# A two-helix minibinder against Shewanella baltica Sbal_1765

The starting design is a 65-residue minibinder whose two helices lie against the UPF0502 protein Sbal_1765 from Shewanella baltica.

Target sequence: MELTLHEARVIGCLLEKEITTPEQYPLSLNSLTLACNQKTSREPVLELSETQVQIAVDSLNRKRLISEQSGFGSRVVKYKHRFCNTEFSELQLSPAALAIVCLLLLRGPQTPGELRTRSNRLHEFKDVIEVEDCIRQLMNREKPFLKQLPREAGRRESRYVELFSAASSQLETAQPESASHTVAHVAVSLDAEPLELTKRVTELEQQVAELTQKLDELIASLS

Starting design: MDLANGGYSPEEQEEILLDELDDAFLRQMVKLDEEAERNGPDEAARRRTERRYRRLRREIIEYYQ

The predicted pose of the binder on its target:
Amino acid sequence: MELTLHEARVIGCLLEKEITTPEQYPLSLNSLTLACNQKTSREPVLELSETQVQIAVDSLNRKRLISEQSGFGSRVVKYKHRFCNTEFSELQLSPAALAIVCLLLLRGPQTPGELRTRSNRLHEFKDVIEVEDCIRQLMNREKPFLKQLPREAGRRESRYVELFSAASSQLETAQPESASHTVAHVAVSLDAEPLELTKRVTELEQQVAELTQKLDELIASLS
Amino acid sequence: MDLANGGYSPEEQEEILLDELDDAFLRQMVKLDEEAERNGPDEAARRRTERRYRRLRREIIEYYQ
Repeated sequence: MELTLHEARVIGCLLEKEITTPEQYPLSLNSLTLACNQKTSREPVLELSETQVQIAVDSLNRKRLISEQSGFGSRVVKYKHRFCNTEFSELQLSPAALAIVCLLLLRGPQTPGELRTRSNRLHEFKDVIEVEDCIRQLMNREKPFLKQLPREAGRRESRYVELFSAASSQLETAQPESASHTVAHVAVSLDAEPLELTKRVTELEQQVAELTQKLDELIASLS
Repeated sequence: MDLANGGYSPEEQEEILLDELDDAFLRQMVKLDEEAERNGPDEAARRRTERRYRRLRREIIEYYQ
């Protein structure tokens, strides 16, 4: 299986929305285009036209990785993936594996720490060790689904990339080396002097609460 | 959503709020498309929704700067 950038974006969006907002799944061409062009949780951020998304959808349909649904009483075609875990899919992924693959399709190469942090809406990992275990299972296959990239200067962990897309498959594989370790230095706040820091944290927490309330009001008004 | 009790860093809080906003926006745009299929397009409602989305997105980003 070899996905273009746009095809990987489409599949990643369908995987994501099936899990996070199932009431909106399957997606119309317009909704799929909006999902592909989200400014958050997308790397790179794209500005695809509906025509460009339709081209990717048509290509995916020829690859048998997407299906069309014609709604009863609706003239709008909607799309669902056939990438994994369907009656017509050869690929079977655990919920944990699906979350990791989805994140890698949407955001490109990531460390286990980034994957753990970003996965909560898709699958709740207990800790980064569970993420690393899942990554290992996805790599420990005759045909691996992921590969490890060389550790970059300034990073404590290596990044991993999915092998479903053509661009990701061309990245250089990490050389075997000693297990990398993450040094989680807990910077202990200095005791007793930070009344100003305490006030700053309280102010930020209050501002977050106010923004959260505005978001909840937006959600309520948009439903 | 209780971001303060979740132990999230400011960067994580921003991403969670922006994801929730993107989902709310998509939900509303799907609703408007379904209504347009039955009743014809409502371009004013689409523009209102887009303006509110952009405003809230900007507010979230500026809060975490």

All structures and binding outcomes here are computed predictions, not measurements.

Helix 1 of the binder supplies most of the interface. Its Glu15, Asp19 and Asp23 form salt bridges with a basic patch made of target Arg107, Arg121 and Lys17, while its Leu26 and Met29 rest against target Leu34. On helix 2, binder Arg57 reaches the target's Lys39–Thr40 loop, and binder Leu56, Glu59 and Tyr63 line the target's C-terminal helix. This design is the current lead until a variant outranks it.

## Trial 1: Met29→Phe

Met29→Phe is predicted to be harmful. The methionine, on helix 1, lies against target Leu34, whereas the phenylalanine variant cannot be placed on the target with confidence. A rigid ring may fit this spot less easily than a flexible chain, and Met29 stays.

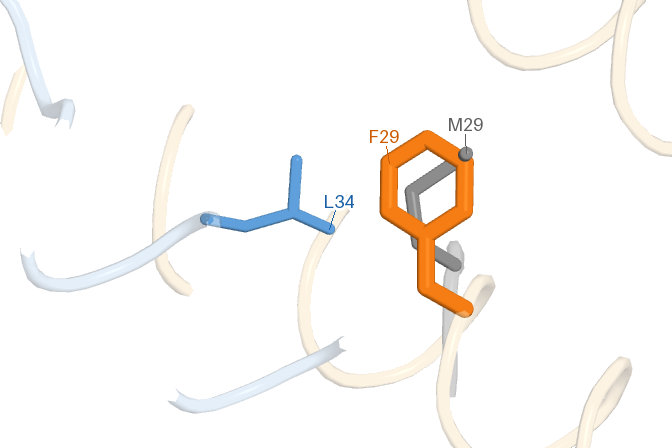
Met29→Phe beside target Leu34, with the old side chain in gray, the new one in orange and the target's residues in blue. Throughout, dashed lines are the polar contacts of just the one model drawn; the discussion ignores those that don't recur across predictions.

## Trial 2: Gln13→Arg

With Gln13→Arg, the design is predicted to bind worse. This helix 1 glutamine has no consistent partner on the target, and the variant has no reliable pose, so the contacts do not explain the result. The mutation is dropped.

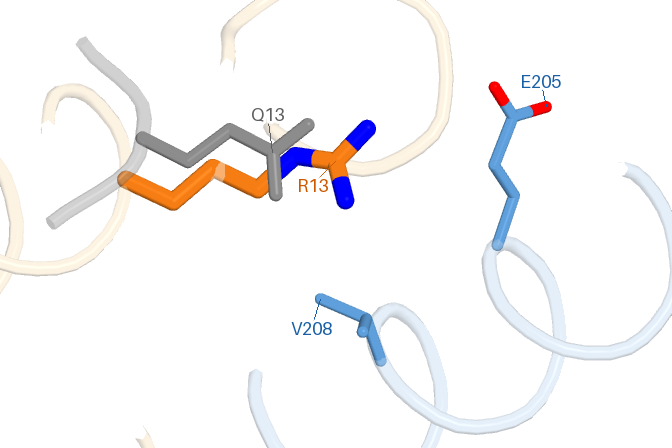
Gln13→Arg with target Glu205 and Val208.

## Trial 3: Leu18→Met

Leu18→Met comes out behind in the prediction. The leucine, on helix 1, sits against target Thr40, but with methionine the binder's placement becomes uncertain. Both are hydrophobic, so leucine's compact, branched shape may be what suits the site. Leu18 is kept.

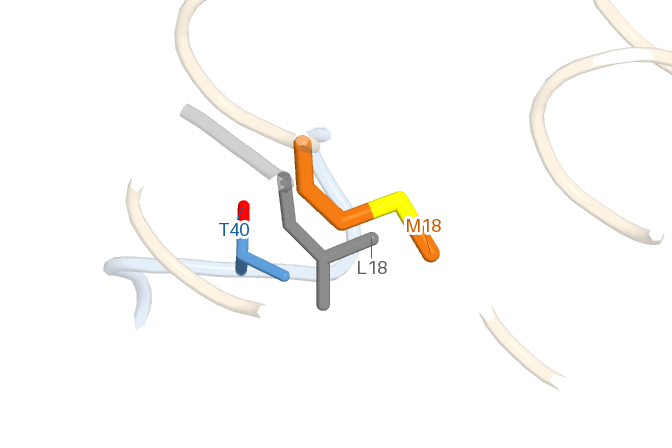
Leu18→Met next to target Thr40.

## Trial 4: Glu37→Asp

The modelled interaction gets weaker with Glu37→Asp. Near the end of helix 1, the glutamate hydrogen-bonds to the backbone of target Arg75; the variant gives no dependable structure of the complex. Aspartate keeps the charge but is one carbon shorter, and may fall short of that loop. Glu37 remains.

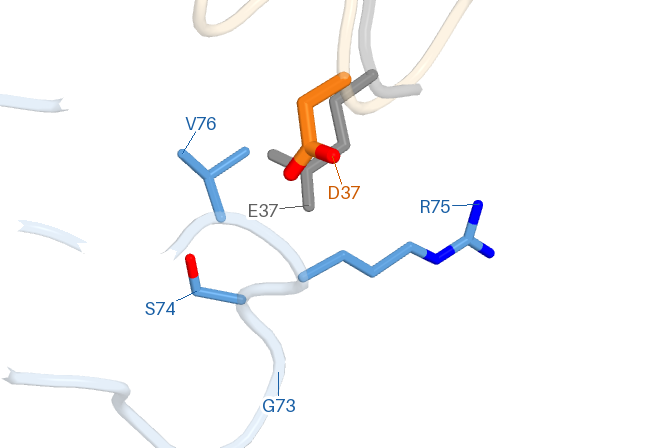
Glu37→Asp beside target Gly73, Ser74, Arg75 and Val76.

## Trial 5: Arg57→Gln

Arg57→Gln is predicted to be harmful. From helix 2, the arginine lies along target Lys39 and hydrogen-bonds to its backbone and to target Thr40. The variant's binding mode is unresolved, but a shorter, neutral side chain plausibly cannot reproduce that arrangement. The current lead is unchanged.

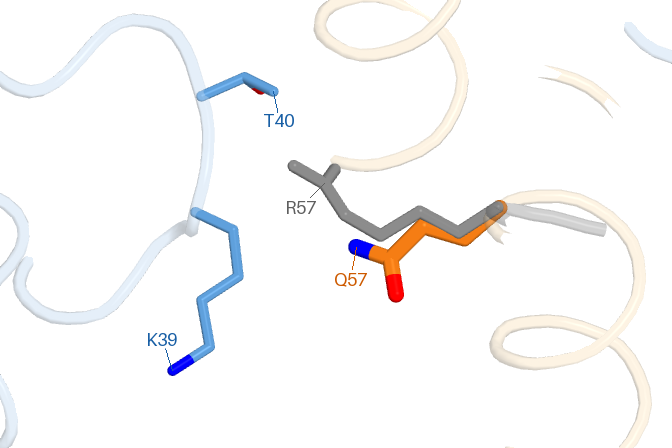
Arg57→Gln with target Lys39 and Thr40.

## Trial 6: Asp23→Leu

The Asp23→Leu variant is predicted to bind worse and is set aside. In the middle of helix 1, the aspartate forms salt bridges with target Lys17 and Arg121 and touches target Thr21. No trustworthy pose emerges with leucine, which probably suits these charged neighbours poorly because its side chain cannot accept hydrogen bonds.

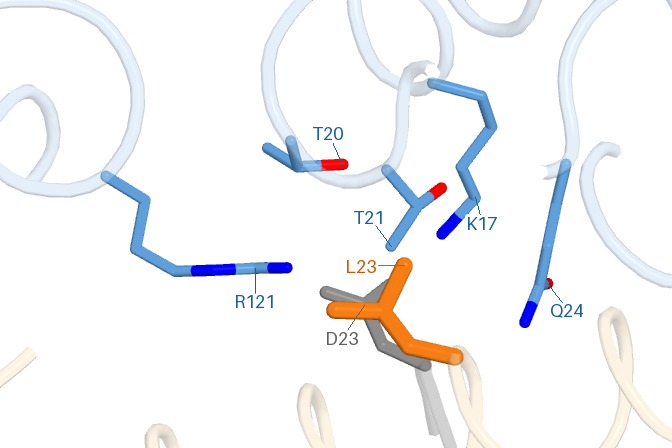
Asp23→Leu among target Lys17, Thr20, Thr21, Gln24 and Arg121.

## Trial 7: Arg57→Lys

Arg57→Lys falls behind the current lead in the prediction. Where arginine bonds to the target's Lys39–Thr40 loop, the lysine variant is too uncertainly placed to assign contacts. Taken with the glutamine trial, this suggests that neither polarity nor positive charge is enough, and that arginine's reach and broad hydrogen-bonding tip matter. Arg57 stays.

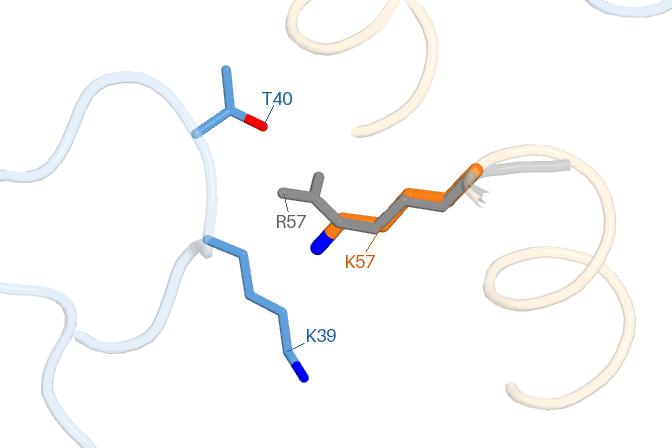
Arg57→Lys near target Lys39 and Thr40, with the variant laid onto the earlier design's pose.

## Trial 8: Asp22→Leu

Asp22→Leu weakens the modelled interaction. This helix 1 aspartate rests on target Gln38 and hydrogen-bonds to target Thr40, while the variant finds no convincing position. Leucine's side chain cannot make that bond and may be a poor match for a polar loop. The starting design remains the current lead.

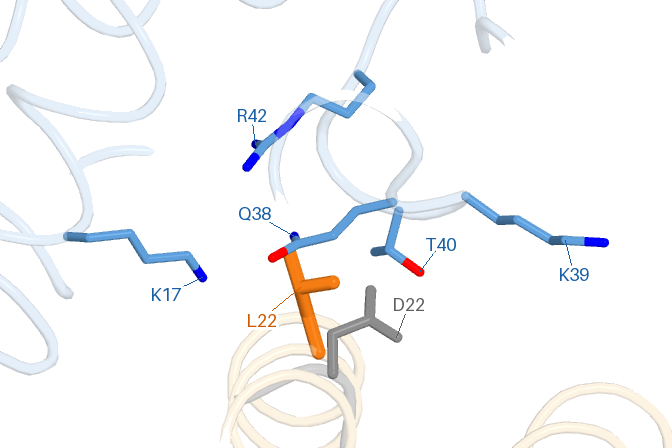
Asp22→Leu near target Lys17, Gln38, Lys39, Thr40 and Arg42, with the variant superposed on the earlier design's pose.

## Trial 9: Arg54→Glu

With Arg54→Glu, the design is predicted to bind far better. The arginine, on helix 2, has no stable contact with the target, whereas the glutamate forms a salt bridge with target Lys39. Reversing the charge likely replaces a repulsion with an attraction.

Contacts also appear along the target's C-terminal helix: binder Gln28 hydrogen-bonds to the backbone of target Leu222, binder Thr49 rests on that same leucine, and binder Leu56 meets target Lys214. This variant becomes the current lead.

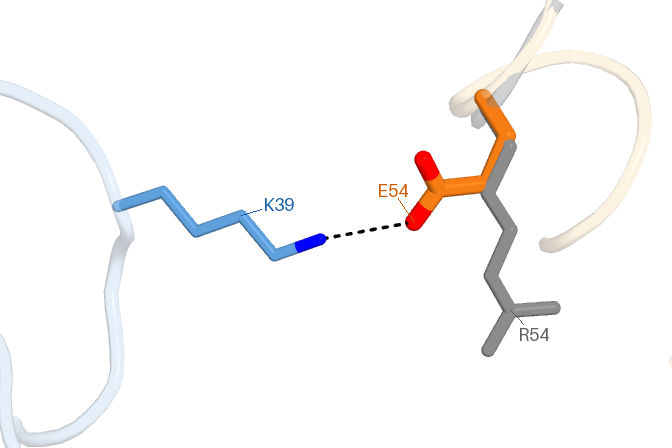
Arg54→Glu beside target Lys39.

## Trial 10: Leu18→Phe

Leu18→Phe is predicted to be harmful. Phenylalanine touches target Thr40 as leucine does, but the binder moves, and its Thr49 and Leu56 lose hold of target Leu222 and Lys214, respectively. The ring may be accommodated only at a cost elsewhere. As with methionine, shape seems to count for more than hydrophobicity alone, and Leu18 is retained.

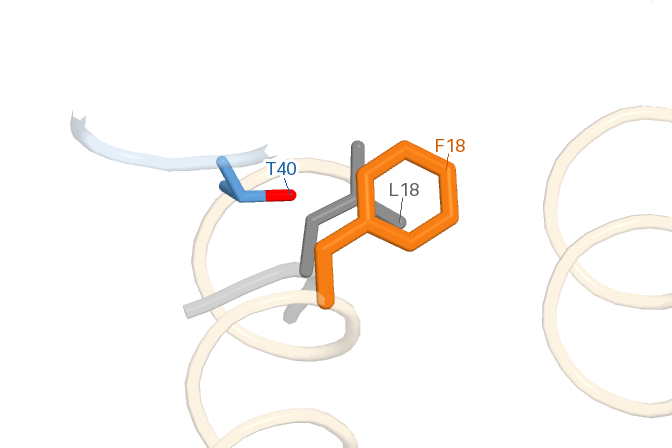
Leu18→Phe next to target Thr40.

## Trial 11: Ala24→Leu

Ala24→Leu is predicted to be harmless, ranking about level with the current lead. On helix 1, alanine touches target Ile219, and leucine reaches target Leu215 as well. Meanwhile binder Tyr63 loses its contact with target Leu211, so the hydrophobic gain and loss may cancel. The mutation is not carried forward.

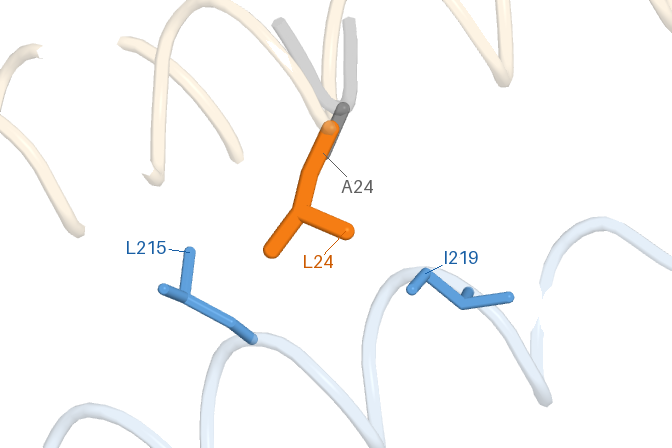
Ala24→Leu with target Leu215 and Ile219.

## Trial 12: Asp22→Gln

The modelled interaction gets much weaker with Asp22→Gln. Glutamine still rests on target Gln38 but loses the hydrogen bond to target Thr40. New bonds from binder Asp19 to that threonine, and from binder Glu37 to the backbone of target Val76, do not make up the difference. Since leucine also falls behind here, the loop appears to favor a short, acidic side chain. Asp22 stays.

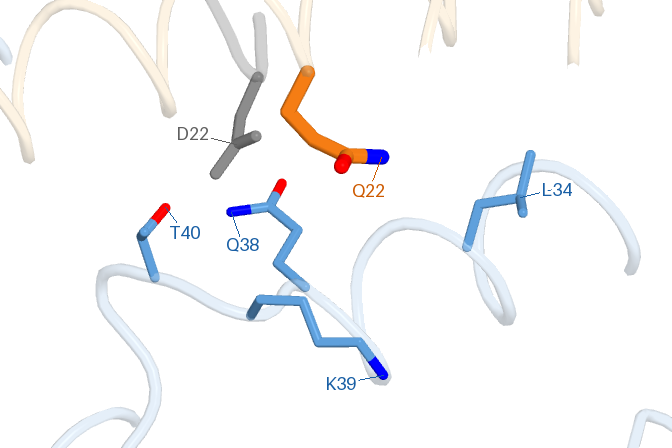
Asp22→Gln among target Leu34, Gln38, Lys39 and Thr40.

## Trial 13: Val30→Leu

Val30→Leu comes out far behind in the prediction. Either side chain on helix 1 contacts target Gln24, but with leucine the binder is repositioned. Binder Ala24 leaves target Ile219, and binder Gln28 and Thr49 both lose target Leu222. The added bulk may lever the binder away from the target's C-terminal helix, and valine is kept.

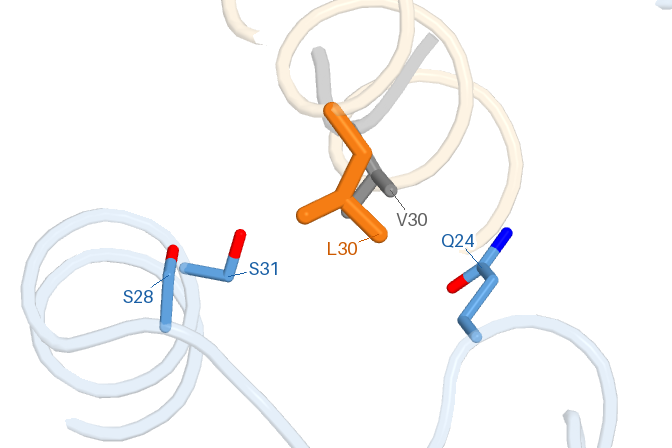
Val30→Leu with target Gln24, Ser28 and Ser31.

## Trial 14: Asp23→Asn

Asp23→Asn leaves predicted binding about the same. The salt bridges to target Lys17 and Arg121 give way to a hydrogen bond with that lysine, and the contact with target Thr21 persists. Binder Leu26 picks up target Gln24, while binder Leu56 loses target Lys214. Polarity may matter more than charge here, although the leucine comparison comes from a different lead. Asp23 is retained.

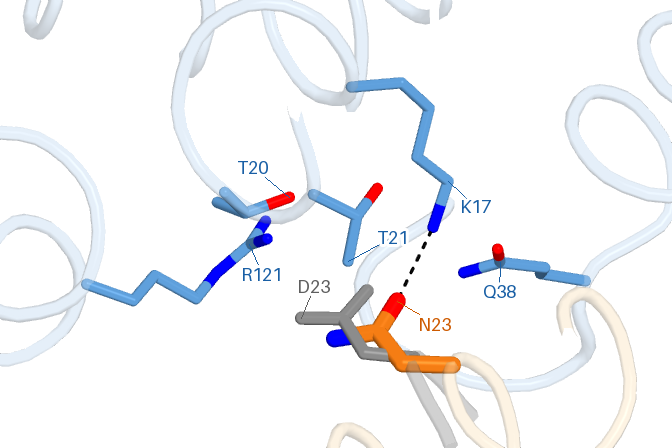
Asp23→Asn among target Lys17, Thr20, Thr21, Gln38 and Arg121.

## Trial 15: Gln28→Glu

Gln28→Glu is predicted to be helpful. The glutamine, on helix 1, touches target Leu222 and hydrogen-bonds to its backbone, while the glutamate has no lasting partner. The binder settles differently: its Leu56 gains target Leu211, but its Leu17, Leu21 and Ala24 lose target Leu211, Leu215 and Ile219, respectively.

These contacts do not explain the gain, though longer-range electrostatics could contribute. Glu28 joins Glu54 in the current lead.

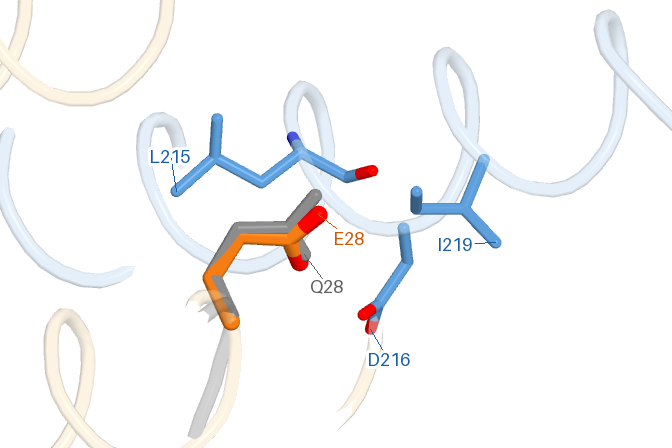
Gln28→Glu near target Leu215, Asp216 and Ile219, with the old binder laid onto the new pose.

## Trial 16: Glu37→Phe

The Glu37→Phe variant is predicted to bind worse. In the current lead the glutamate hydrogen-bonds to target Ser74; phenylalanine finds no regular contact. As the pose changes, binder Glu12 pairs with target Arg116, and binder Asp22 and Arg57 bond to target Thr40. However, binder Tyr8, Asp23 and Arg46 lose their respective hydrogen bonds to target Asn120, Thr20 and Asn30. Together with the aspartate trial, this suggests a need for both length and a hydrogen-bond acceptor. Glu37 stays.

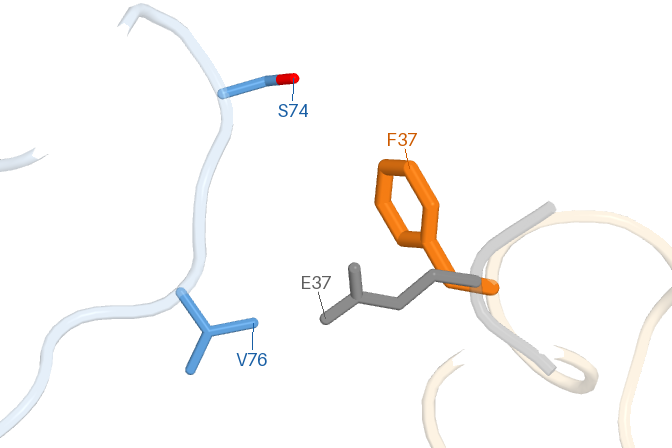
Glu37→Phe beside target Ser74 and Val76.

## Trial 17: Asp33→Glu

The modelled interaction gets stronger with Asp33→Glu. On helix 1, aspartate only grazes target Ser28, Asn30 and Ser31, whereas glutamate hydrogen-bonds to target Ser28. The extra carbon probably brings the carboxylate within reach.

The binder shifts too, so that its Tyr63 gains target Leu211 as its Leu56 loses it, and its Arg46 no longer bonds to target Asn30. The mutation is carried forward.

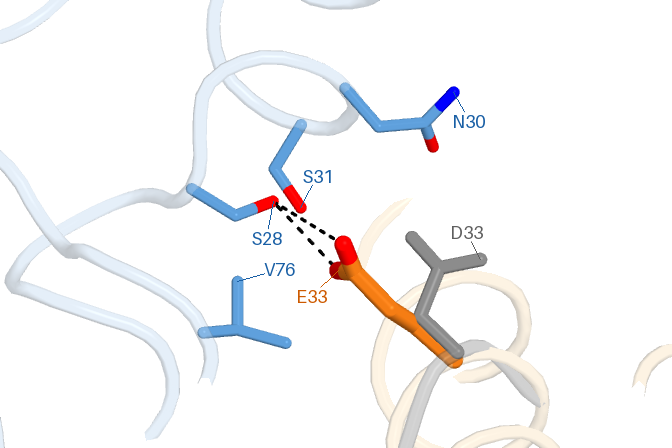
Asp33→Glu near target Ser28, Asn30, Ser31 and Val76, with the old binder superposed on the new pose.

## The design with Arg54→Glu, Gln28→Glu and Asp33→Glu

The best design of the series combines these three mutations. It is predicted to bind far better than the start, and its interface is modelled with confidence.

Final design: MDLANGGYSPEEQEEILLDELDDAFLREMVKLEEEAERNGPDEAARRRTERRYERLRREIIEYYQ

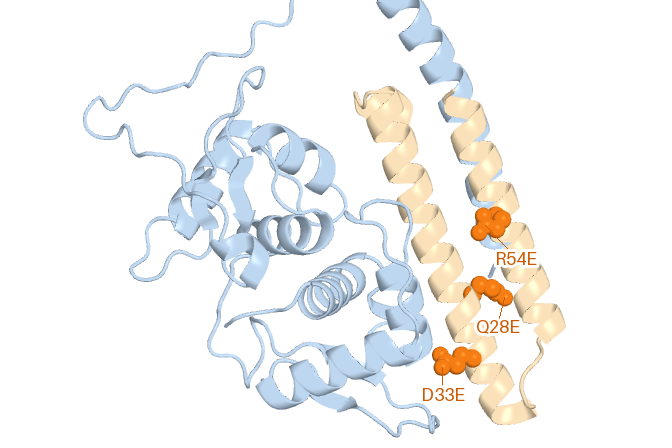
The whole final complex, with the target in pale blue, the binder in pale orange and the side chains that differ from the start as orange spheres.

## What this target wants from a binder

The predictions favor an acidic helix 1, with binder Glu15, Asp19, Glu20 and Asp23 facing the patch of target Arg107, Arg121 and Lys17. Of these, only position 23 is varied, and it tolerates asparagine. Length matters among the other acids: aspartate is favored at binder position 22, and glutamate at 33 and 37, where it reaches target Ser28 and Ser74. Glutamate is also favored at binder position 28, for unclear reasons.

Near target Lys39, the preferred binder residues are Glu54, which brings the largest predicted gain, and Arg57. Among the binder's hydrophobic contacts, Leu18, Met29 and Val30 outrank their tested replacements. Binder Leu17, Leu56, Ile60 and Tyr63 cover the leucines of the target's C-terminal helix, and binder Leu26 rests on target Leu34, though no trial varies them.

The predictions argue against phenylalanine at binder positions 18, 29 and 37, a bulkier residue at 30, and leucine in place of the aspartates at 22 and 23. Even conservative swaps can be costly in these models when they alter a side chain's reach or shape.